# Tuning a nanobody against a Lysinibacillus IraD/Gp25-like protein

The target is an IraD/Gp25-like domain-containing protein from Lysinibacillus.

Target sequence: MTHQVTALNHVNGNATGVEGILQNVAFILSTFALPCPLRNYGMKPFQRLKKINTKRLIECIQRFEPRAIVVEVDYLGDINRGKLEPTVKVIVNEL

Starting nanobody, numbered sequentially: QVQLQESGGGTVQPGGSLKLSCSAAPESMSSLAIAGWFRQAPGQEREFVAGIFLRRDITYYADSVKGRFTISRDNAMNAVYLQMNSVKAEDTAVYYCAATRRNITIKDPDFYYYWGQGTQVTVSS

A model of the two together, with the target as the first chain:
């Protein structure tokens, strides 16, 4: 069973079990946004930054919420926000 | 120092089954974090098929193969397998075994450092 998680926009103080795990992942995601590129450039430096950010994000999740196993990371961007927000698909392993 | 070698490819009829093997040497599969199978059909990009988080023994599948394919490992044989059941014409591709020491992401080929040479699977009626 996989779950899609985005950066936390609301907090449930009573979250337990799977919901609590997903909320913890969402908190971590909120700290890994990237600047949205406003121009076409050579792309290698940005792709390299994206890879580094993805690695650090997954390592952070592994350290602080090991019950969530990341299977996919994507970045969603919006010109109006000026940032690329990470989203993840996770398997929740309560063991 | 890990070399991956695929075997078991060939021709199979639609609805049939085939088992692919991926052996590792000289290092043990246990020194790796993720192993997976990718495939590439002519004119297509390489796509994720199935993977296994080796330390947690957790499997993950592309939607297109879920319920039909099973990834497994055998520590004694130092191998990872892909059991392909109920094969379809769209499963025709070169299948690659891949692995990495880092427990990063299972679907992105850019994070896999070790690759086999590929084995052809052809589904034909």
């Amino acid at each position: 069973m996989t779950h899609q998680v985005t950066a936390l926009n609301h907090v449930n103080g009573n979250a337990t079990g799977v919901e609590g795990i997903l909320q913890n992942v969402a908190f971590i995601l909120s700290t890994f946004a990237l600047p949205c590129p406003l121009r076409n450039y050579g792309m290698k430096p940005f792709q390299r930054l994206k890879k580094i950010n993805t690695k650090r994000l997954i390592e952070c999740i592994q350290r602080f919420e090991p019950r969530a196993i990341v299977v996919e990371v994507d970045y969603l961007g919006d010109i109006n926000r000026g940032k690329l927000e990470p989203t993840v698909k996770v398997i929740v392993n309560e063991l | 120092q890990v070399q991956l070698q695929e075997s078991g490819g060939g021709t199979v009829q639609p609805g049939g089954s085939l088992k692919l093997s991926c052996s590792a040497a000289p290092e043990s599969m246990s020194s790796l974090a993720i192993a997976g199978w990718f495939r590439q059909a002519p004119g297509q990009e390489r796509e994720f098929v199935a993977g296994i988080f080796l330390r947690r023994d957790i499997t993950y599948y592309a939607d297109s193969v879920k319920g039909r394919f099973t990834i497994s490992r055998d520590n004694a044989m130092n191998a990872v397998y892909l059991q392909m059941n109920s094969v379809k014409a769209e499963d025709t591709a070169v299948y690659y075994c891949a692995a990495t020491r880092r427990n990063i992401t299972i679907k992105d080929p850019d994070f896999y450092y070790y690759w086999g040479q590929g084995t052809q699977v052809t589904v034909s009626s």

Every structure and binding outcome here is computed rather than measured.

## Round 1

Does the R56→Q/I106→E variant lose affinity for the target?

Prediction: Yes, a great deal.

In the starting binder, R56 in the CDR2 loop hydrogen-bonds to the backbone of target P66 and leans on target I69, while I106 in CDR3 rests against target V71. The variant has no reliable pose. Putting a charge beside a nonpolar valine is a plausible cost, though either swap could be responsible.

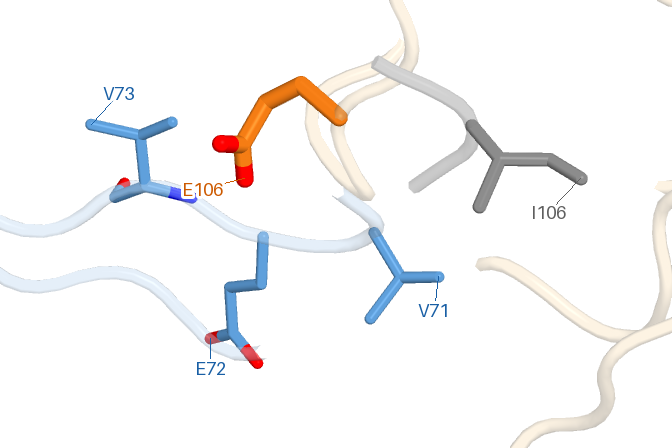
I106→E overlaid on the earlier pose, with the old side chain gray, the new one orange, and target V71, E72 and V73 blue. The close-ups each come from a single predicted structure, whose polar contacts are dashed; only those that persist from model to model count as bonds in the text.

## Round 2

What is the verdict on N103→H/I106→Y: tighter, looser or the same?

Prediction: Looser.

Both swaps sit in CDR3, where N103 makes a backbone hydrogen bond with target Q62 and I106 meets target V71. With two rings in their place, the binder cannot be positioned confidently, so there are no new contacts to explain the loss.

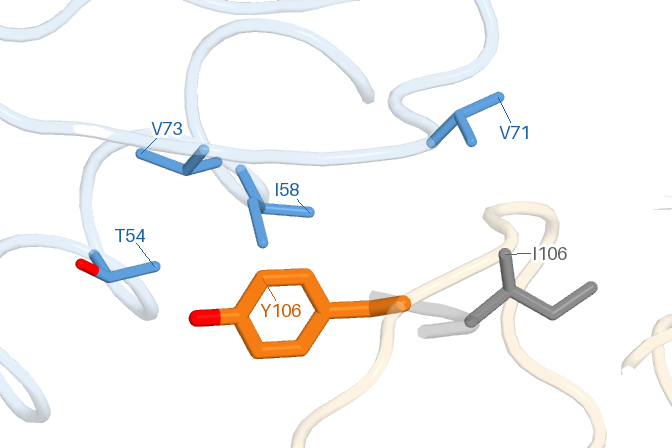
I106→Y near target T54, I58, V71 and V73.

## Round 3

Imagine the binder with only Y60→R/T105→E changed. How would its affinity compare?

Prediction: Much lower.

Binder Y60, in CDR2, lies against target T2 and V71, and binder T105 hydrogen-bonds to the V71 backbone. No dependable pose emerges after the swaps. Both bring charge toward the same valine, which may suit this stretch of target strand poorly.

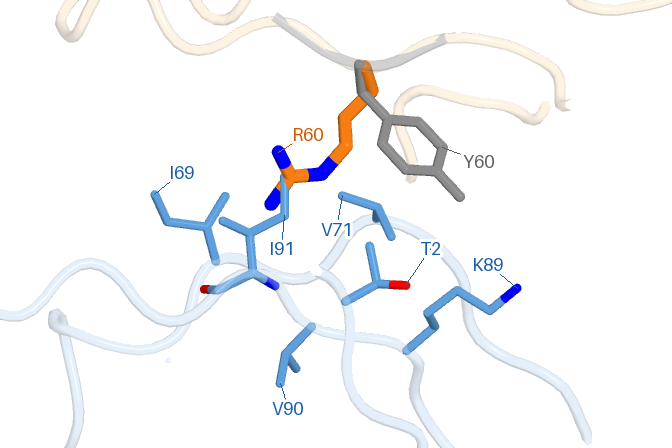
Y60→R overlaid on the earlier pose, near target T2, V71, K89 and I91.

## Round 4

Does A33→G/I34→T disrupt association with the target?

Prediction: Yes, association is weakened.

Neither of these CDR1 residues touches the target consistently, and the variant's placement is uncertain, so contacts offer no explanation. Smaller side chains here might give the binding loops less support.

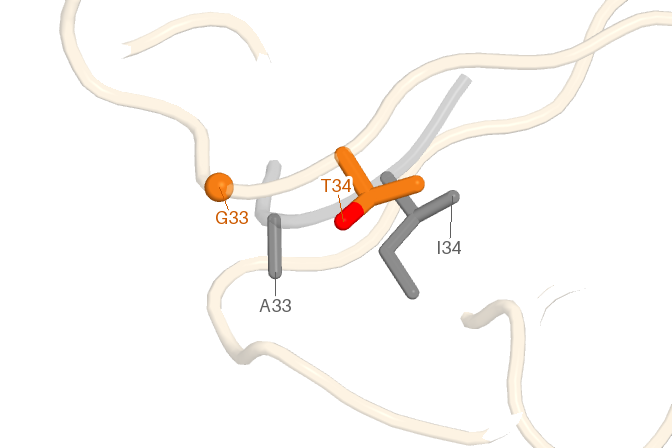
A33→G/I34→T, with no target residue close enough to draw.

## Round 5

Does Y60→M/F111→I cost the binder affinity?

Prediction: Yes, the loss is large.

The binder gives up two aromatic rings: Y60 against target T2 and V71, and CDR3's F111 against K51 and T54 on a target helix. The replacements are hydrophobic, yet no convincing pose results, suggesting that shape matters at one or both sites.

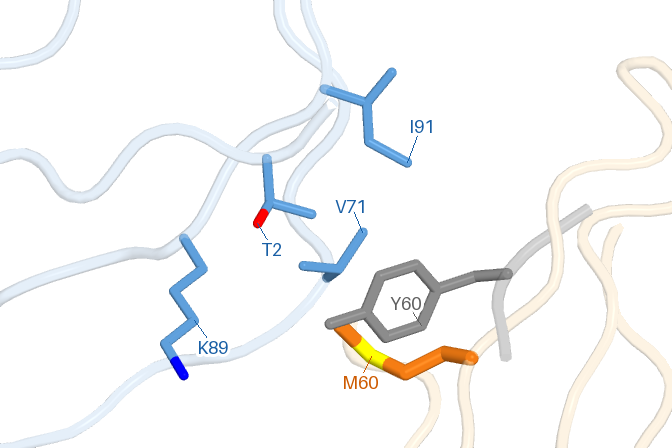
Y60→M beside target T2, V71, K89 and I91.

## Round 6

Is binding tighter, looser or the same with Y60→H/I106→T?

Prediction: Far looser.

Binder Y60 and I106 both touch target V71, and both replacements are smaller and more polar. The variant finds no clear placement, perhaps because too little nonpolar surface remains to cover that valine. The starting nanobody is still the best design so far.

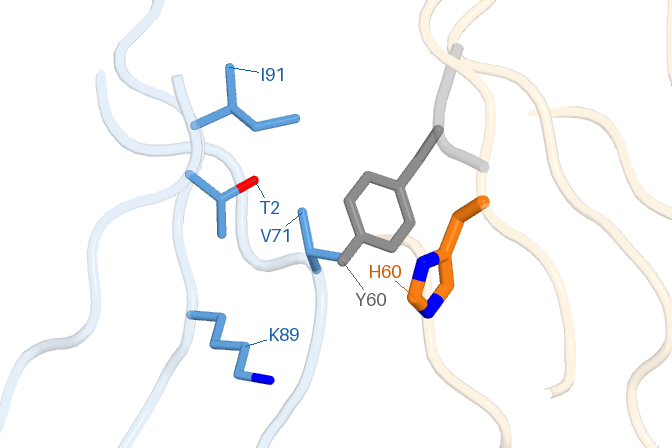
Y60→H beside target T2, V71, K89 and I91.

## Round 7

Suppose the binder differs only by F53→W/K107→V. How does its affinity compare?

Prediction: Higher.

In CDR2, F53 contacts target I69 and V71. The larger tryptophan keeps both and reaches target I91. In CDR3, valine gives up K107's salt bridge to target E72 but still rests against that residue.

Elsewhere, binder I106 gains a backbone-to-backbone hydrogen bond with target V71, binder D110 trades its salt bridge with target K51 for a backbone hydrogen bond, and binder I58 leaves target I69. Wider hydrophobic coverage and valine's preference for extended backbones could both help. Both swaps are carried forward.

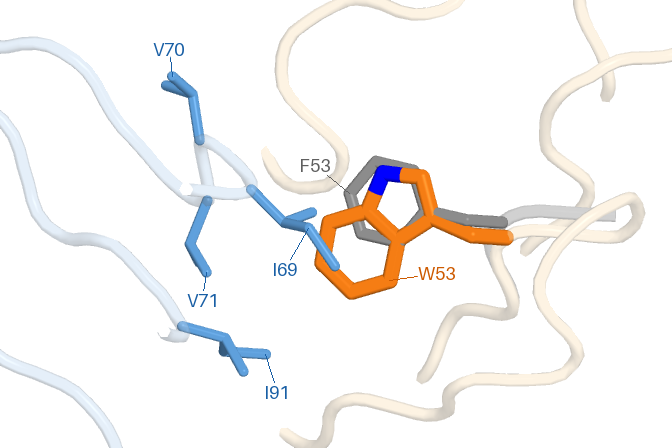
F53→W with target I69, V70, V71 and I91.

## Round 8

Does I104→K/F111→N disrupt association?

Prediction: Yes, severely.

In the best design so far, CDR3's I104 only grazes target I58, Q62 and V70, while binder F111 sits against target K51 and T54. The variant has no trustworthy pose. Charged and polar side chains are probably poor substitutes along this face of the helix.

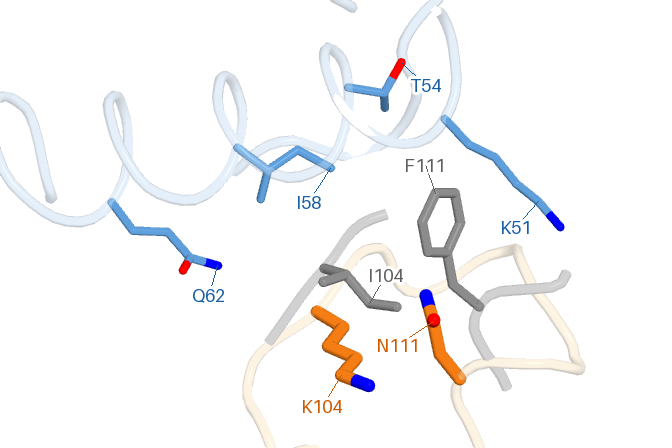
I104→K/F111→N near target K51, T54, I58 and Q62.

## Round 9

Does the N103→K/V107→D variant lose affinity?

Prediction: Yes, by a wide margin.

Binder N103 touches target Q62 and makes a backbone hydrogen bond with it, and binder V107 lies against target E72. Aspartate would put one negative charge beside another, although repulsion remains a guess without a reliable pose.

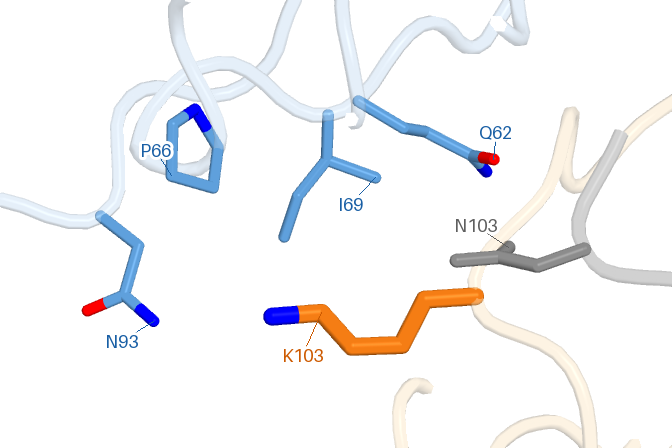
N103→K near target Q62, P66, I69 and N93.

## Round 10

Tighter, looser or the same: where does I58→F/N103→I land?

Prediction: Looser.

Binder I58, in CDR2, only brushes target I69, I91 and N93, whereas phenylalanine settles against target T2 and I91. Binder I103 meets target I69 in place of the asparagine's hydrogen bond to target Q62.

The whole pose shifts. Binder R56 leaves target P66 and I69, binder W53 leaves target V71, and both pick up target N93. Even a new hydrogen bond from binder Y60 to target E72 apparently fails to compensate.

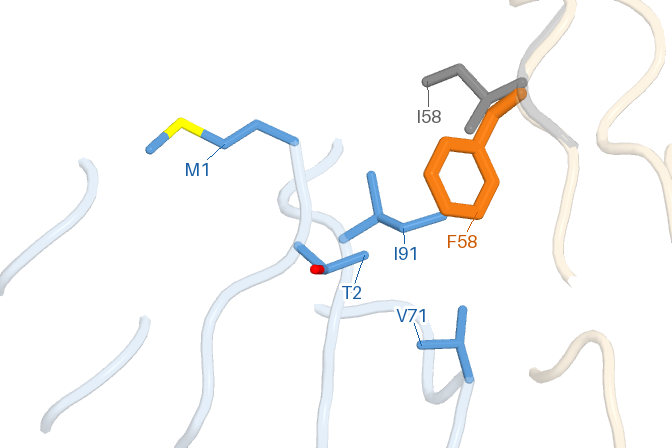
I58→F with the old binder overlaid on the new pose, near target M1, T2, V71 and I91.

## Round 11

Picture the best design so far with just D110→T/F111→L. How would its affinity compare?

Prediction: Lower.

In CDR3, D110 makes a backbone hydrogen bond with target K51, which threonine hardly reaches. Leucine keeps no steady contact where F111 covered target K51 and T54. Binder I58 gains contact with target N93, and binder T105 with target V71, but the lost helix contacts seem to matter more.

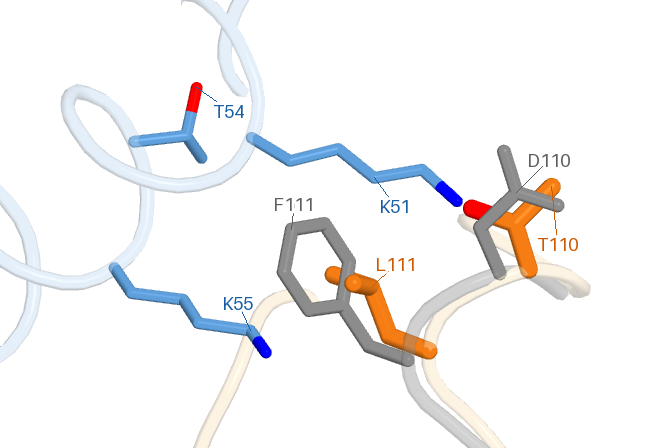
D110→T/F111→L with target K51, T54 and K55.

## Round 12

Does Y60→W/V107→M interfere with association?

Prediction: Yes, strongly.

Both binder side chains grow, Y60 where it meets target T2 and V71, and V107 where it meets target E72. Crowding is possible, but the variant's placement is too uncertain to tell. The round 7 design stays.

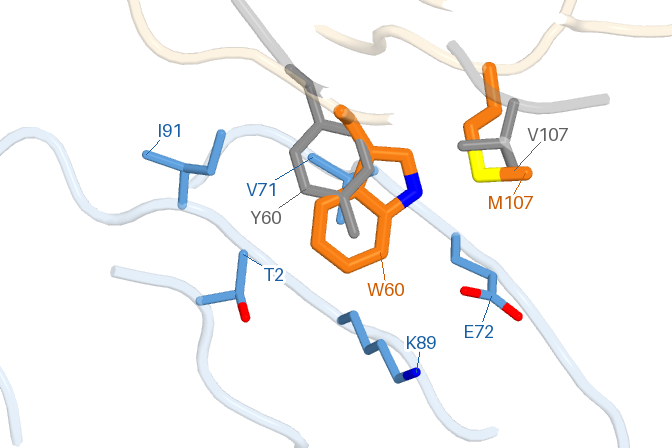
Y60→W/V107→M near target T2, V71, E72, K89 and I91.

## Round 13

Does the T105→P/I106→W variant lose affinity?

Prediction: No, it gains a great deal.

Binder T105 touches target I58 and hydrogen-bonds to the backbone of target V71. Proline drops that bond but nestles among target T54, I58 and V73. At binder position 106, tryptophan keeps both the packing and the backbone pairing with target V71, and extends to target I69.

Binder I58 gains contact with target I91 and N93, and binder N103 gains a hydrogen bond to target Q62. Meanwhile binder W53 lets go of target V71 and I91, and binder R56 loses its bond to target P66. Proline may stiffen the loop while tryptophan covers more nonpolar surface, but their effects cannot be separated. Both join the best design so far.

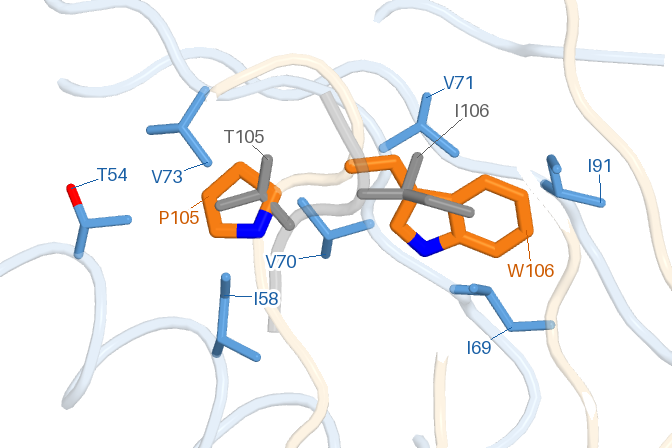
T105→P/I106→W with target T54, I58, I69, V71 and V73.

## Round 14

What is the verdict on I104→N/F111→P: tighter, looser or unchanged?

Prediction: Much looser.

Binder I104 makes only glancing contact with target I58 and V70, whereas binder F111 now spans target K51, T54 and K55. The variant cannot be placed with confidence. Losing the aromatic ring is a plausible cause, and a second proline might also distort CDR3.

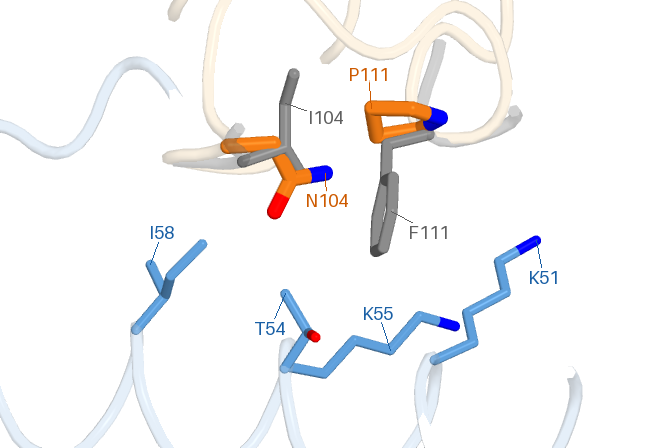
I104→N/F111→P overlaid on the earlier pose, near target K51, T54, K55 and I58.

## Round 15

Imagine changing only I58→F/I104→A in the best design so far. How would affinity compare?

Prediction: Higher.

Binder F58 keeps the isoleucine's contacts with target I91 and N93 and adds target I69. Binder A104 skims target I58 and V70, much as its larger predecessor did. Nearby, binder Y60 gains hydrogen bonds to target E72 and K89, and binder W106 reaches target I91.

I58→F was also part of the predicted loss in round 10, so the partner swap or the remodelled CDR3 probably makes the difference. Both swaps are kept.

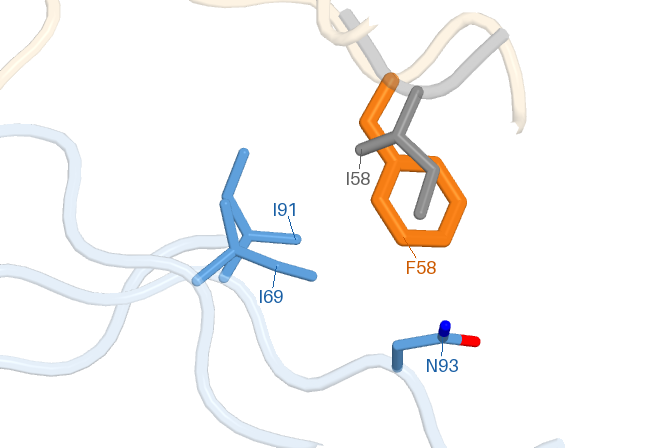
I58→F with target I69, I91 and N93.

## Round 16

Does P105→G/D110→S disrupt association?

Prediction: Yes, greatly.

Binder G105 pairs with the backbone of target V70 but has nothing to fill proline's place among target T54, I58 and V73. Binder S110 hydrogen-bonds to target K55, replacing D110's bond to target K51.

Other contacts rearrange: binder W53 gains target I91 and N93, while binder W106 loses target I69 and its bond to the V70 backbone. Lost packing and a floppier loop may outweigh the new hydrogen bonds.

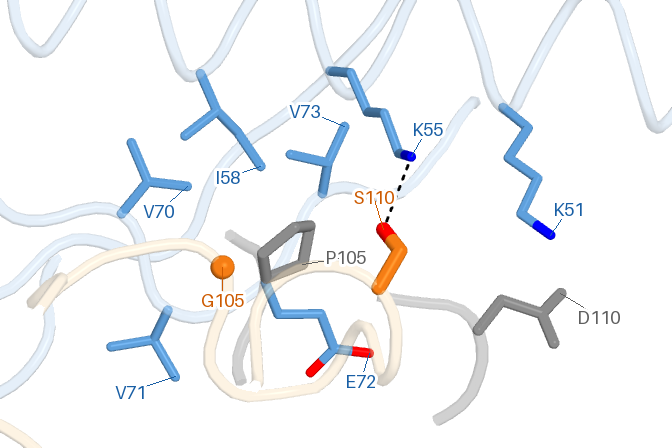
P105→G/D110→S near target K51, K55, I58, V70 and V73.

## Round 17

Does A104→V/W106→N cost affinity?

Prediction: Yes, a lot.

Binder A104 scarcely meets the target, but binder W106 covers target I69, V71 and I91 and hydrogen-bonds to the backbones of target V70 and V71. No reliable pose remains. A small, polar asparagine is unlikely to replace that much surface, though the valine may contribute too.

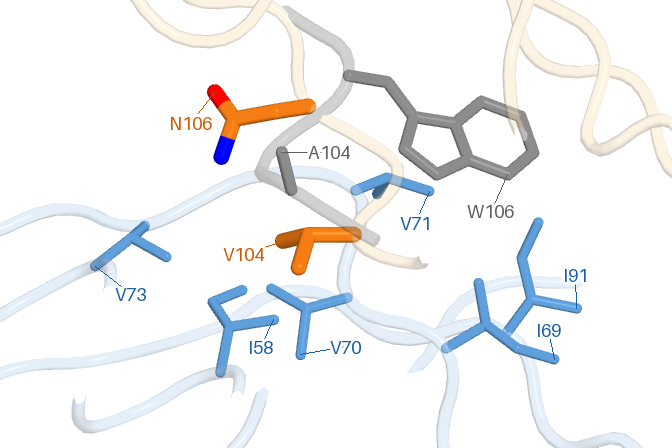
A104→V/W106→N overlaid on the earlier pose, near target I58, I69, V70, V71 and I91.

## Round 18

Is Y60→W/N103→Q tighter, looser or the same?

Prediction: Looser.

Binder W60 still lies against target T2 and V71, but loses tyrosine's hydrogen bonds to target E72 and K89 and its packing against K89. Binder Q103 touches target Q62 without the hydrogen bond N103 made. Both swaps look conservative, yet these polar contacts seem to need a precise fit. Neither is kept.

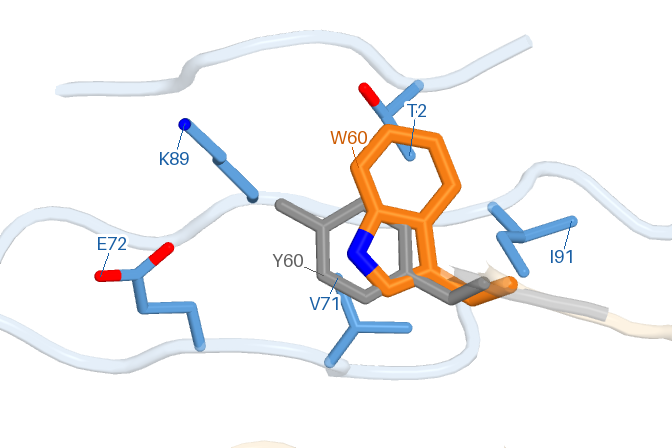
Y60→W with target T2, V71, E72, K89 and I91.

## What this target wants from a binder

The best design overall comes from round 15 and carries F53→W/I58→F/I104→A/T105→P/I106→W/K107→V. It has a confidently modelled interface and is predicted to bind far better than the starting nanobody.

Final sequence: QVQLQESGGGTVQPGGSLKLSCSAAPESMSSLAIAGWFRQAPGQEREFVAGIWLRRDFTYYADSVKGRFTISRDNAMNAVYLQMNSVKAEDTAVYYCAATRRNAPWVDPDFYYYWGQGTQVTVSS

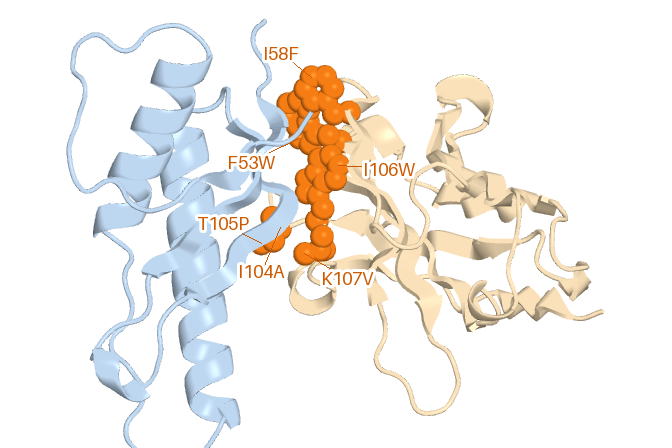
The whole final complex, with the target pale blue, the binder pale orange and the side chains that differ from the start as orange spheres.

Every swap came with a partner, so preferences at single positions are inferences. Above all, the predictions favor covering the hydrophobic strand surface at target I69, V71 and I91 with the binder's aromatic W53, F58, Y60 and W106. Tyrosine suits position 60, where it also bonds to target E72 and K89, and every variant replacing it fared worse. At 106 the preference appears to be for tryptophan in particular, since the tyrosine variant lost ground.

In CDR3, the predictions favor proline at 105, tucked between the target's helix and strand, followed by W106 and V107 pairing with the backbone of target V71. A salt bridge from 107 appears dispensable, and alanine is enough at 104. Along the helix, they favor binder F111 against target K51, T54 and K55, binder D110 at target K51, and binder N103 at target Q62. Binder R56 completes the interface at target N93 and L95.

The changes to avoid, according to the predictions, are charged or small polar residues at binder position 106, glycine or glutamate at 105, and loss of the aromatic ring at 111. They also disfavor replacing N103 or D110, adding charge or polarity at 104, using aspartate or methionine at 107, and trimming CDR1 at 33 and 34.